The target is troponin C, isoform 2, from Pancrustacea, possibly just one domain of it.

Target sequence: MDNIDEDLTPEQIAVLQKAFNSFDHQKTGSIPTEMVADILRLMGQPFDRQILDELIDEVDEDKSGRLEFEEFVQLAAKFIVEEDDEAMQKELREAFRLYDKQGNGYIPTSCLKEILKELDDQLTEQELDIMIEEIDSDGSGTVDFDEFMEMMTGE

Starting minibinder sequence: SEEKTEEEKEKEELAKRALEFAKDEAKDLLKEARKNKGNGEKAKKLIFKAIFIFLRVTKAIIALLQ

Co-folded model of the target and the binder:
């Protein structure tokens, strides 16, 4: 049970390392504790603000006001493991509304193409079509909320 | 009333960095998805993960700048 916090994937650790480095501008090896809430929010990690503040106080016992990478990962891992599936589903549904204008419960693949273009300008039309075929395996031209949700929350 | 406060400028800069970071993360996932061509389940997961990162950061930025 407690070992789940220690079972972050190498991909998750690499993402956290990159995030830490992006906000540790001067490469001091630490970031201000007050930055953690904003980083987690912007990385899309749901959290209870009061619980986070308590954990920060616990980790920053000598009140240095700064966290090293190991401490940052330790805090972030708690929120990844403690994620509430109900809250995640709600957030995903709300985010989907940005692109599901008609409220149908699905996103057209044309909208998903637009998102992929926004993410990476260097993708060719051919590469985009291949990616769309990967996610629209039945060729329907849409991707359901339920399918997306199951991929993000399910085993 | 058109002048931005220092706090608003700081939040806009933070949002800009977060968007750039999220795009870099998503690009890495899409690059990895292309390496897994022919393993449809793995590639599909990576593409969905990239899209999810973008959706969540966009929502979070809207909330931050509100």
């Amino acid at each position: 049970m407690d070992n789940i916090d220690e079972d972050l994937t190498p991909e998750q650790i690499a993402v956290l390392q990159k995030a830490f480095n992006s906000f540790d501008h001067q490469k001091t090896g630490s970031i201000p504790t007050e930055m953690v809430a904003d980083i987690l929010r912007l990385m899309g990690q749901p959290f209870d603000r009061q619980i986070l503040d308590e954990l920060i106080d616990e980790v920053d016992e000598d009140k240095s006001g700064r966290l090293e990478f190991e401490e940052f990962v330790q805090l972030a891992a708690k929120f990844i493991v403690e994620e509430d599936d109900e809250a995640m589903q709600k957030e995903l549904r709300e985010a989907f509304r940005l692109y599901d204008k008609q409220g149908n419960g699905y996103i057209p693949t044309s909208c998903l193409k637009e998102i992929l273009k926004e993410l990476d300008d260097q993708l060719t039309e051919q590469e985009l079509d291949i990616m769309i075929e990967e996610i629209d395996s039945d060729g329907s031209g849409t991707v359901d909320f339920d399918e997306f949700m199951e991929m993000m929350t399910g085993e | 009333s058109e002048e931005k406060t220092e706090e608003e400028k700081e939040k806009e800069e933070l949002a800009k960095r977060a968007l750039e970071f999220a795009k870099d993360e998503a690009k890495d996932l899409l690059k990895e998805a292309r390496k897994n061509k022919g393993n449809g389940e793995k590639a599909k997961k990576l593409i969905f993960k990239a899209i999810f990162i973008f959706l969540r950061v966009t929502k979070a930025i809207i909330a931050l700048l509100q």

Nothing here is measured in a lab: the structures are predictions, and every outcome is a computed judgment of the interface.

Problem: What happens when the starting binder takes L55M in its second helix?

Solution: The substitution is predicted to stabilize the complex. Leucine rests against the target's Y99, while methionine also reaches A95, F96 and F148. Its longer, flexible side chain probably fits this hydrophobic pocket more fully. This candidate becomes the parent, the design on which further substitutions are made.

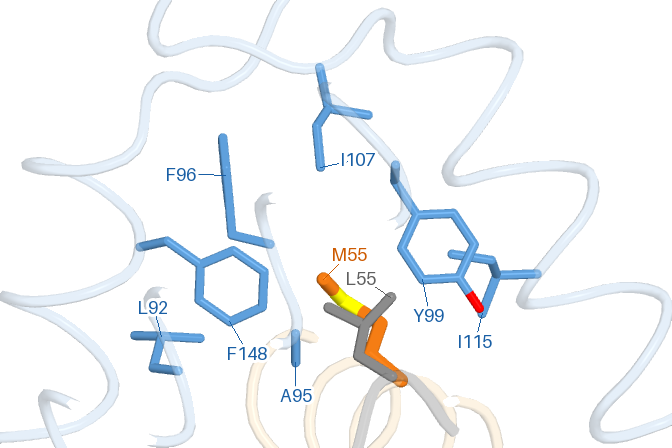
L55M, with the old side chain in gray, the new one in orange, and target residues including A95, F96, Y99 and F148 in blue. The close-ups each come from a single predicted structure, whose polar contacts are dashed; some don't hold up in repeat predictions, and the text doesn't count them.

Problem: How does the parent respond to D24S and R34M, both in the first helix?

Solution: The calculation sees little difference, so the parent stays. Neither aspartate nor serine at binder position 24 has a steady partner on the target. Methionine at 34 keeps arginine's contact with target M131 and adds I130, with no evident benefit.

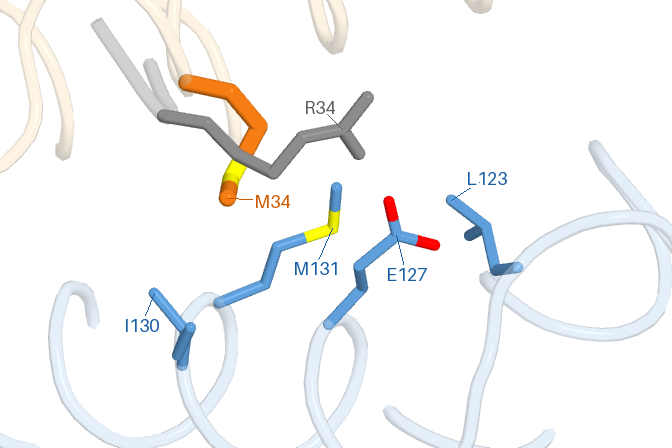
R34M beside target residues L123, E127, I130 and M131.

Problem: What about F21L in the first helix together with L64F in the second?

Solution: This pair is favored by the calculation. Leucine at 21 retains the contacts with target K18 and A19 and adds S22 and F23. Phenylalanine at 64 keeps target D38 and L42 and picks up R41. Both may fit the target's N-terminal helices better, though their contributions cannot be separated. The parent now carries F21L, L55M and L64F.

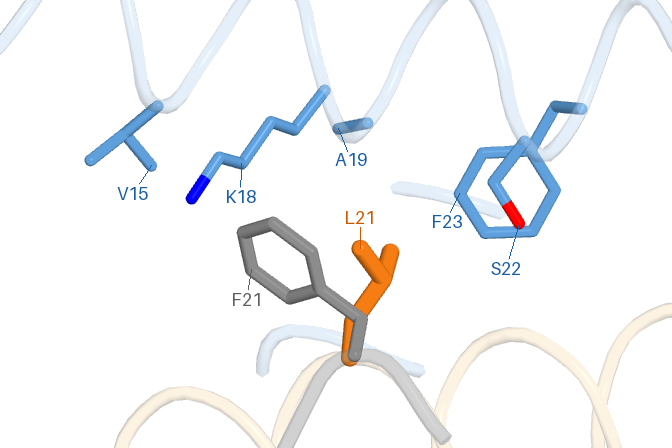
F21L among target residues K18, A19, S22 and F23.

Problem: What do K23P and R34K do in the first helix?

Solution: Together they are predicted to destabilize the complex severely, and both are dropped. The binder's K23 forms a salt bridge with target E118, whereas proline only grazes L119. Lysine at 34 stays against target M131 and trades L123 for a salt bridge with E127. Proline is the likelier culprit, since it removes a charge pair and lacks the backbone hydrogen that a helix needs.

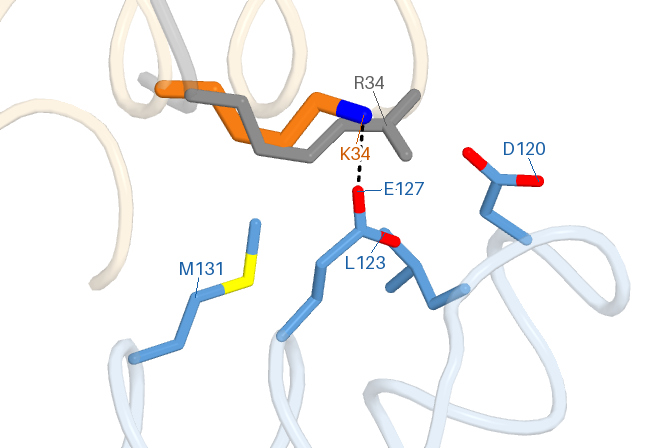
R34K near target residues L123, E127 and M131.

Problem: How does a candidate with A18F and L30K, again in the first helix, fare?

Solution: It is disfavored by the calculation, and the parent stands. Phenylalanine at 18 extends alanine's contact with target L42 to F23 and M43. Lysine at 30 gives up leucine's packing against target L116, L119 and M131, instead touching L123 and pairing with D120. The salt bridge may be poor compensation for leaving that hydrophobic patch, but neither substitution is tested alone.

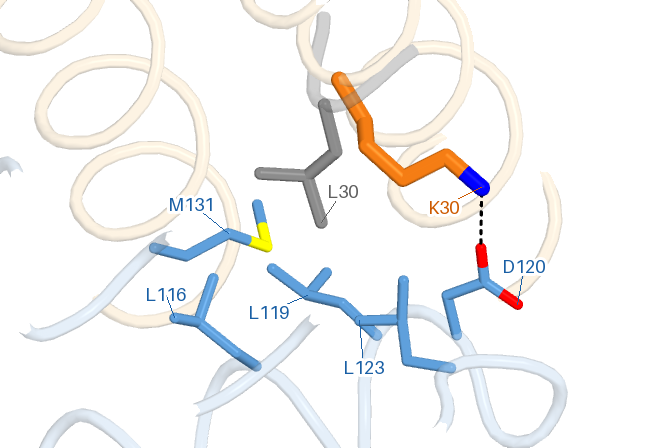
L30K with target residues L116, L119, D120, L123 and M131.

Problem: What comes of K37R in the connecting loop plus F54Y in the second helix?

Solution: The combination is predicted to be harmless, but brings no gain and is not kept. Arginine lies against target I130 as lysine does, and tyrosine covers the same target residues as phenylalanine: I115, E118 and L119. The shared aromatic ring appears to do the same job.

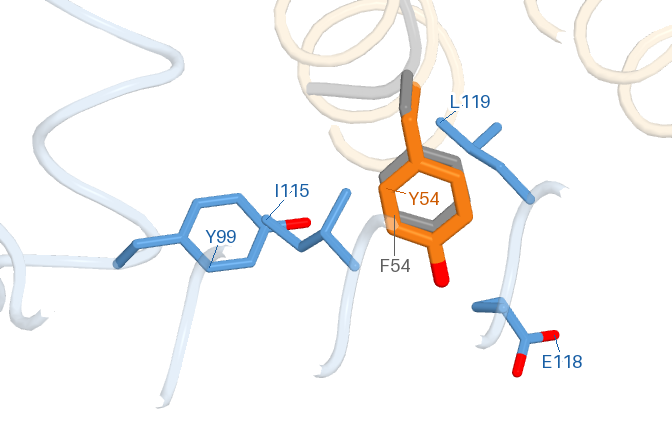
F54Y against target residues I115, E118 and L119.

Problem: Does K59R, in the second helix, change anything?

Solution: The predicted effect is neutral, and the parent keeps K59. Lysine forms salt bridges with target E91 and E94 and touches A95 and L98. Arginine holds on to just A95 and the E94 bridge, so a positive charge near this acidic stretch may be enough.

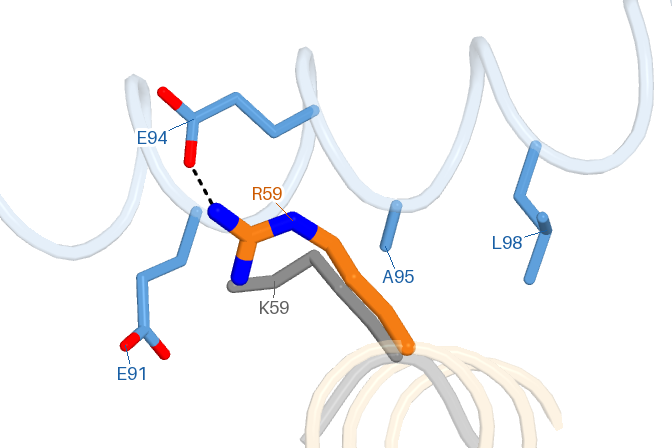
K59R facing target residues E91, E94, A95 and L98.

Problem: What if R17F in the first helix is combined with R56N in the second?

Solution: The calculation has no clear preference, leaving the parent in place. The binder's R17 lies against target F23 and H25, hydrogen bonding to H25 and the backbone of S22. Phenylalanine meets target V15 and K18 instead, and binder L14 and L21 also change partners, suggesting an alternative fit. Position 56 only brushes the target with either side chain.

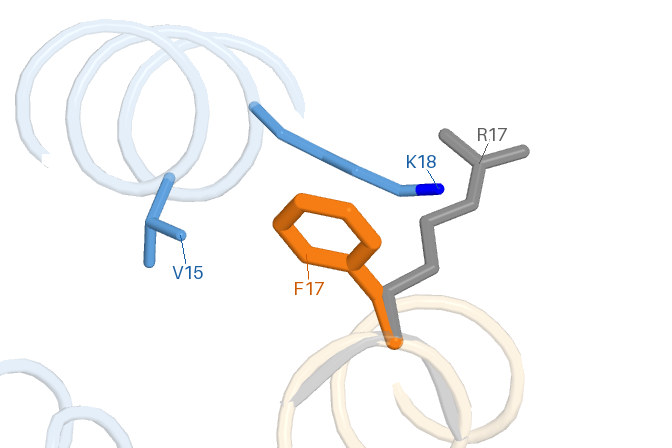
R17F near target residues V15 and K18, with the old binder laid onto the new pose.

Problem: What does the loop substitution K37R do alone?

Solution: It is predicted to be harmless, with no advantage to carry forward. Both side chains are long and positive, and both contact target I130.

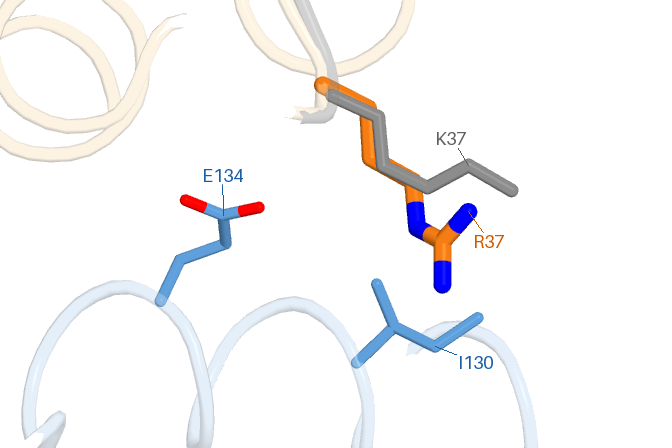
K37R next to target residues I130 and E134.

Problem: How do R17V in the first helix and V57W in the second affect the complex?

Solution: They are predicted to destabilize it, so the parent is retained. Valine at 17 touches target S22 and F23 but loses arginine's hydrogen bonds. Tryptophan at 57 presses against target L42 and M43, where valine hardly reaches L42. The salt bridge from binder K23 to target E118 also disappears. Since the R17F candidate tolerates losing arginine, those hydrogen bonds alone are an unlikely explanation, and tryptophan's bulk may contribute.

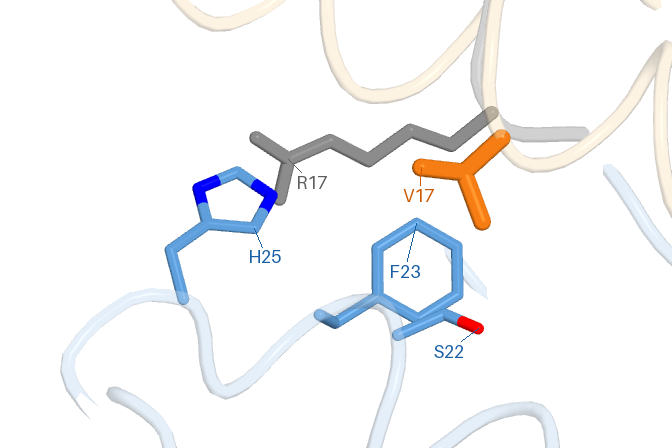
R17V beside target residues S22, F23 and H25.

Problem: What is the effect of E41Q and F48Y in the second helix?

Solution: The candidate comes out level with the parent in the calculation and is set aside. Binder position 41 goes from no steady contact to a glancing one with target M151. Tyrosine at 48 preserves phenylalanine's packing against target I135, V143, F148 and M151. Its hydroxyl adds a hydrogen bond to target E147, without apparent reward.

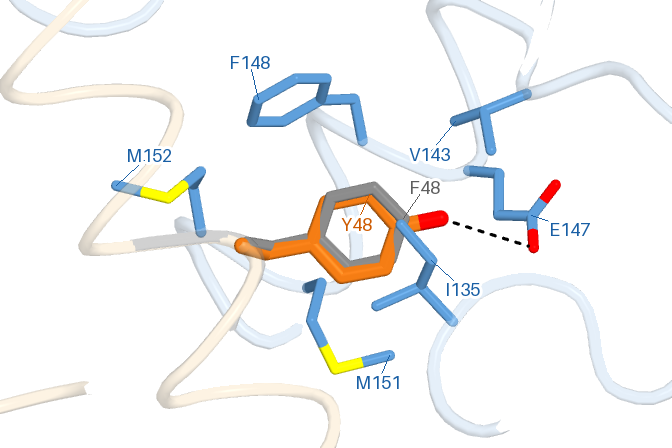
F48Y among target residues I135, V143, E147, F148 and M151.

Problem: Where does pairing A18W in the first helix with K44V in the second lead?

Solution: Predicted stability is about the same, and neither is adopted. Where alanine touches only target L42, tryptophan adds A19, F23 and M43, plus a hydrogen bond to the L42 backbone. Valine at 44 keeps target I135 and M151 and gains E134, but loses lysine's salt bridge with E147. The apparent room for a large ring at 18 points toward L30K as the trouble in the earlier A18F candidate.

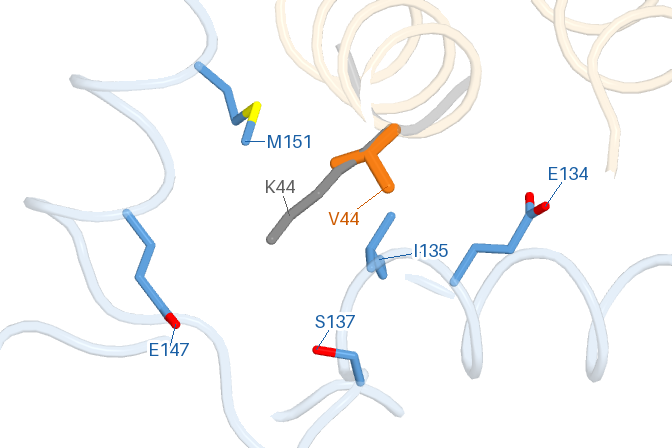
K44V with target residues E134, I135, E147 and M151.

Problem: What follows from R34E in the first helix and I51V in the second?

Solution: The pair is neither favored nor disfavored, so the parent continues. Glutamate at 34 loses arginine's contacts with target L123 and M131 and finds no steady replacement. The shorter valine at 51 lets go of target L112 but still meets I115, L116 and F148, which may be sufficient packing.

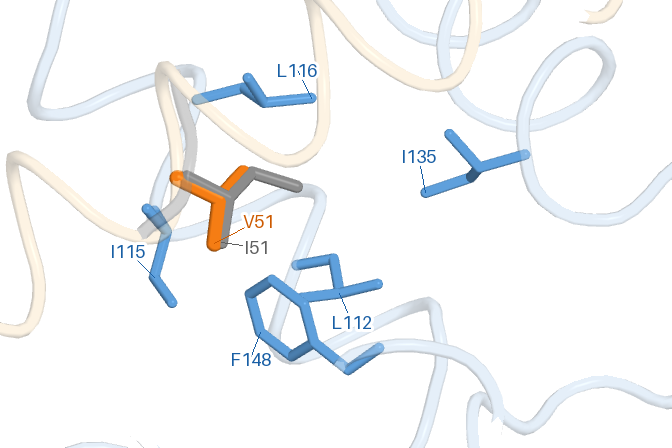
I51V surrounded by target residues L112, I115, L116 and F148.

Problem: How does K44V in the second helix behave by itself?

Solution: It is predicted to be harmless but no improvement, and K44 remains. Valine again exchanges the salt bridge with target E147 for contact with E134, while retaining I135 and M151. That charge pair looks dispensable.

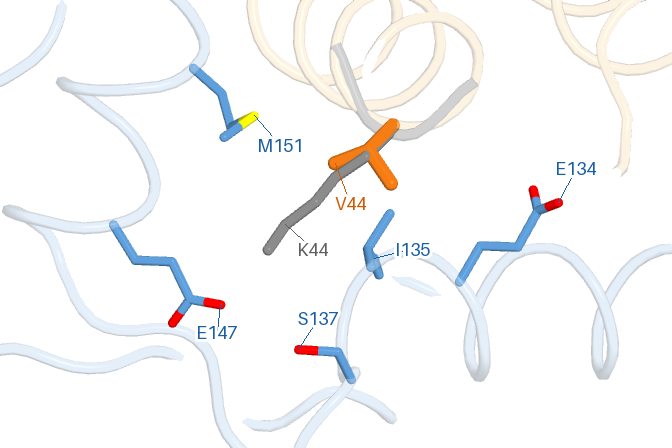
K44V alone, near target residues E134, I135, E147 and M151.

Problem: What happens with F48E in the second helix?

Solution: This substitution is predicted to be harmful and is discarded. Glutamate still lies against target I135, F148 and M151, but loses phenylalanine's contact with V143. Putting a charge among nonpolar side chains probably costs favorable interactions with water. Tyrosine, tolerated here, keeps the ring and carries no charge.

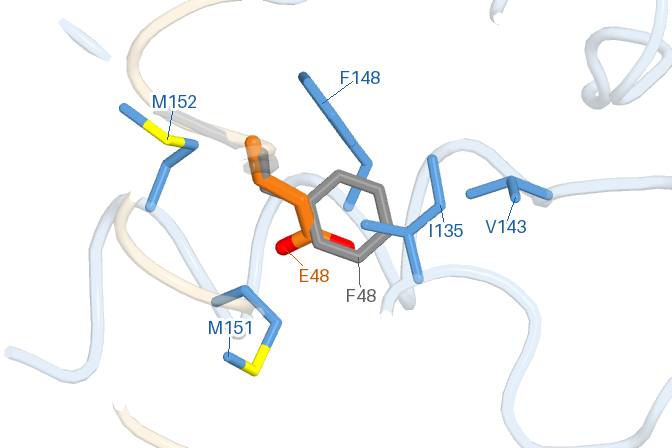
F48E amid target residues I135, V143, F148 and M151.

Problem: How do K49L and F54P play out in the second helix?

Solution: The calculation strongly disfavors them, and the parent is unchanged. Leucine at 49 touches target M152 just as lysine does. Proline at 54 keeps target L119 but loses I115 and E118, and binder K23 and I51 lose their respective contacts with target E118 and F148. Removing the ring while distorting the helix is a plausible cause, although F54P is not tested separately.

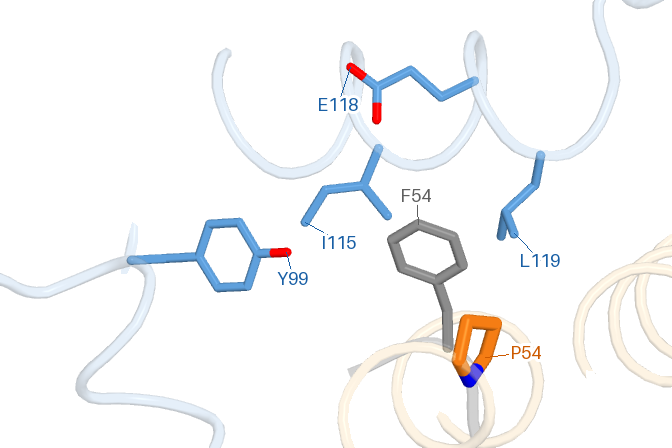
F54P opposite target residues I115, E118 and L119.

Problem: What does R34M in the first helix do as a single substitution?

Solution: It makes little predicted difference and is not taken up. Methionine keeps target M131 and swaps L123 for E127 and I130, while binder K23 loses its salt bridge to target E118. That tolerated loss suggests the K23P candidate suffers more from backbone disruption than from the missing charge pair.

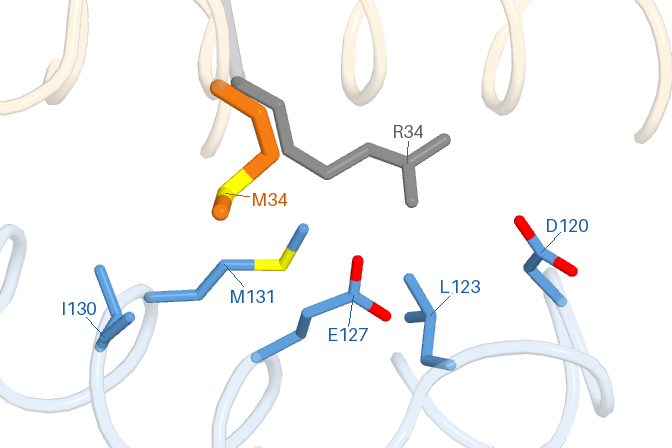
R34M alongside target residues L123, E127, I130 and M131.

Problem: How does F52N in the second helix compare with the parent?

Solution: It is predicted to be about equivalent, so F52 stays. Phenylalanine contacts target M88, E91, L92, F148 and M152, whereas the small, polar asparagine reaches only F148 and M152. The contacts do not explain why this loss is tolerated.

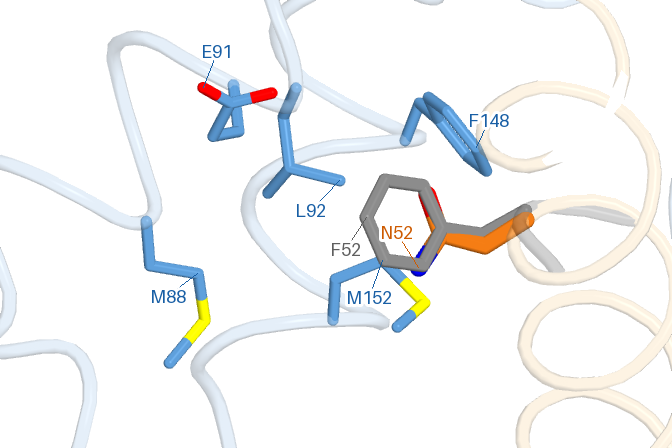
F52N with target residues M88, E91, L92, F148 and M152.

The best design overall carries F21L, L55M and L64F. It is favored over the starting binder, and its interface is predicted with confidence.

Final sequence: SEEKTEEEKEKEELAKRALELAKDEAKDLLKEARKNKGNGEKAKKLIFKAIFIFMRVTKAIIAFLQ

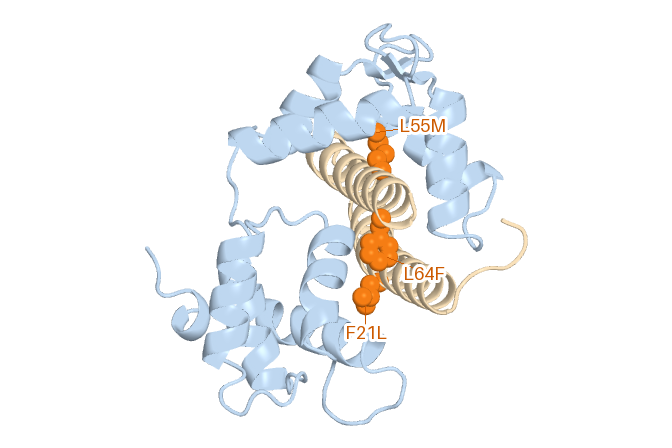
The final complex, with the target in pale blue, the binder in pale orange, and the side chains from F21L, L55M and L64F as orange spheres.

For this target, the predictions favor a helical binder that fills the hydrophobic surface of the target's C-terminal half. The clearest gain is a flexible methionine at binder position 55, reaching target A95, F96, Y99 and F148. Around it, the binder is well served by aromatic rings at 48 and 54, either phenylalanine or tyrosine, a branched nonpolar residue at 51, and probably leucine at 30. Against the target's N-terminal helices, leucine at 21 and phenylalanine at 64 are favored as a pair.

Binder positions 34, 37, 44, 52 and 59 accept the single substitutions tried, and extra contacts or hydrogen bonds do not reliably improve predicted binding. The calculation argues against a negative charge at 48 and, on the evidence of paired substitutions, against lysine at 30, valine at 17 combined with tryptophan at 57, and above all proline within either helix.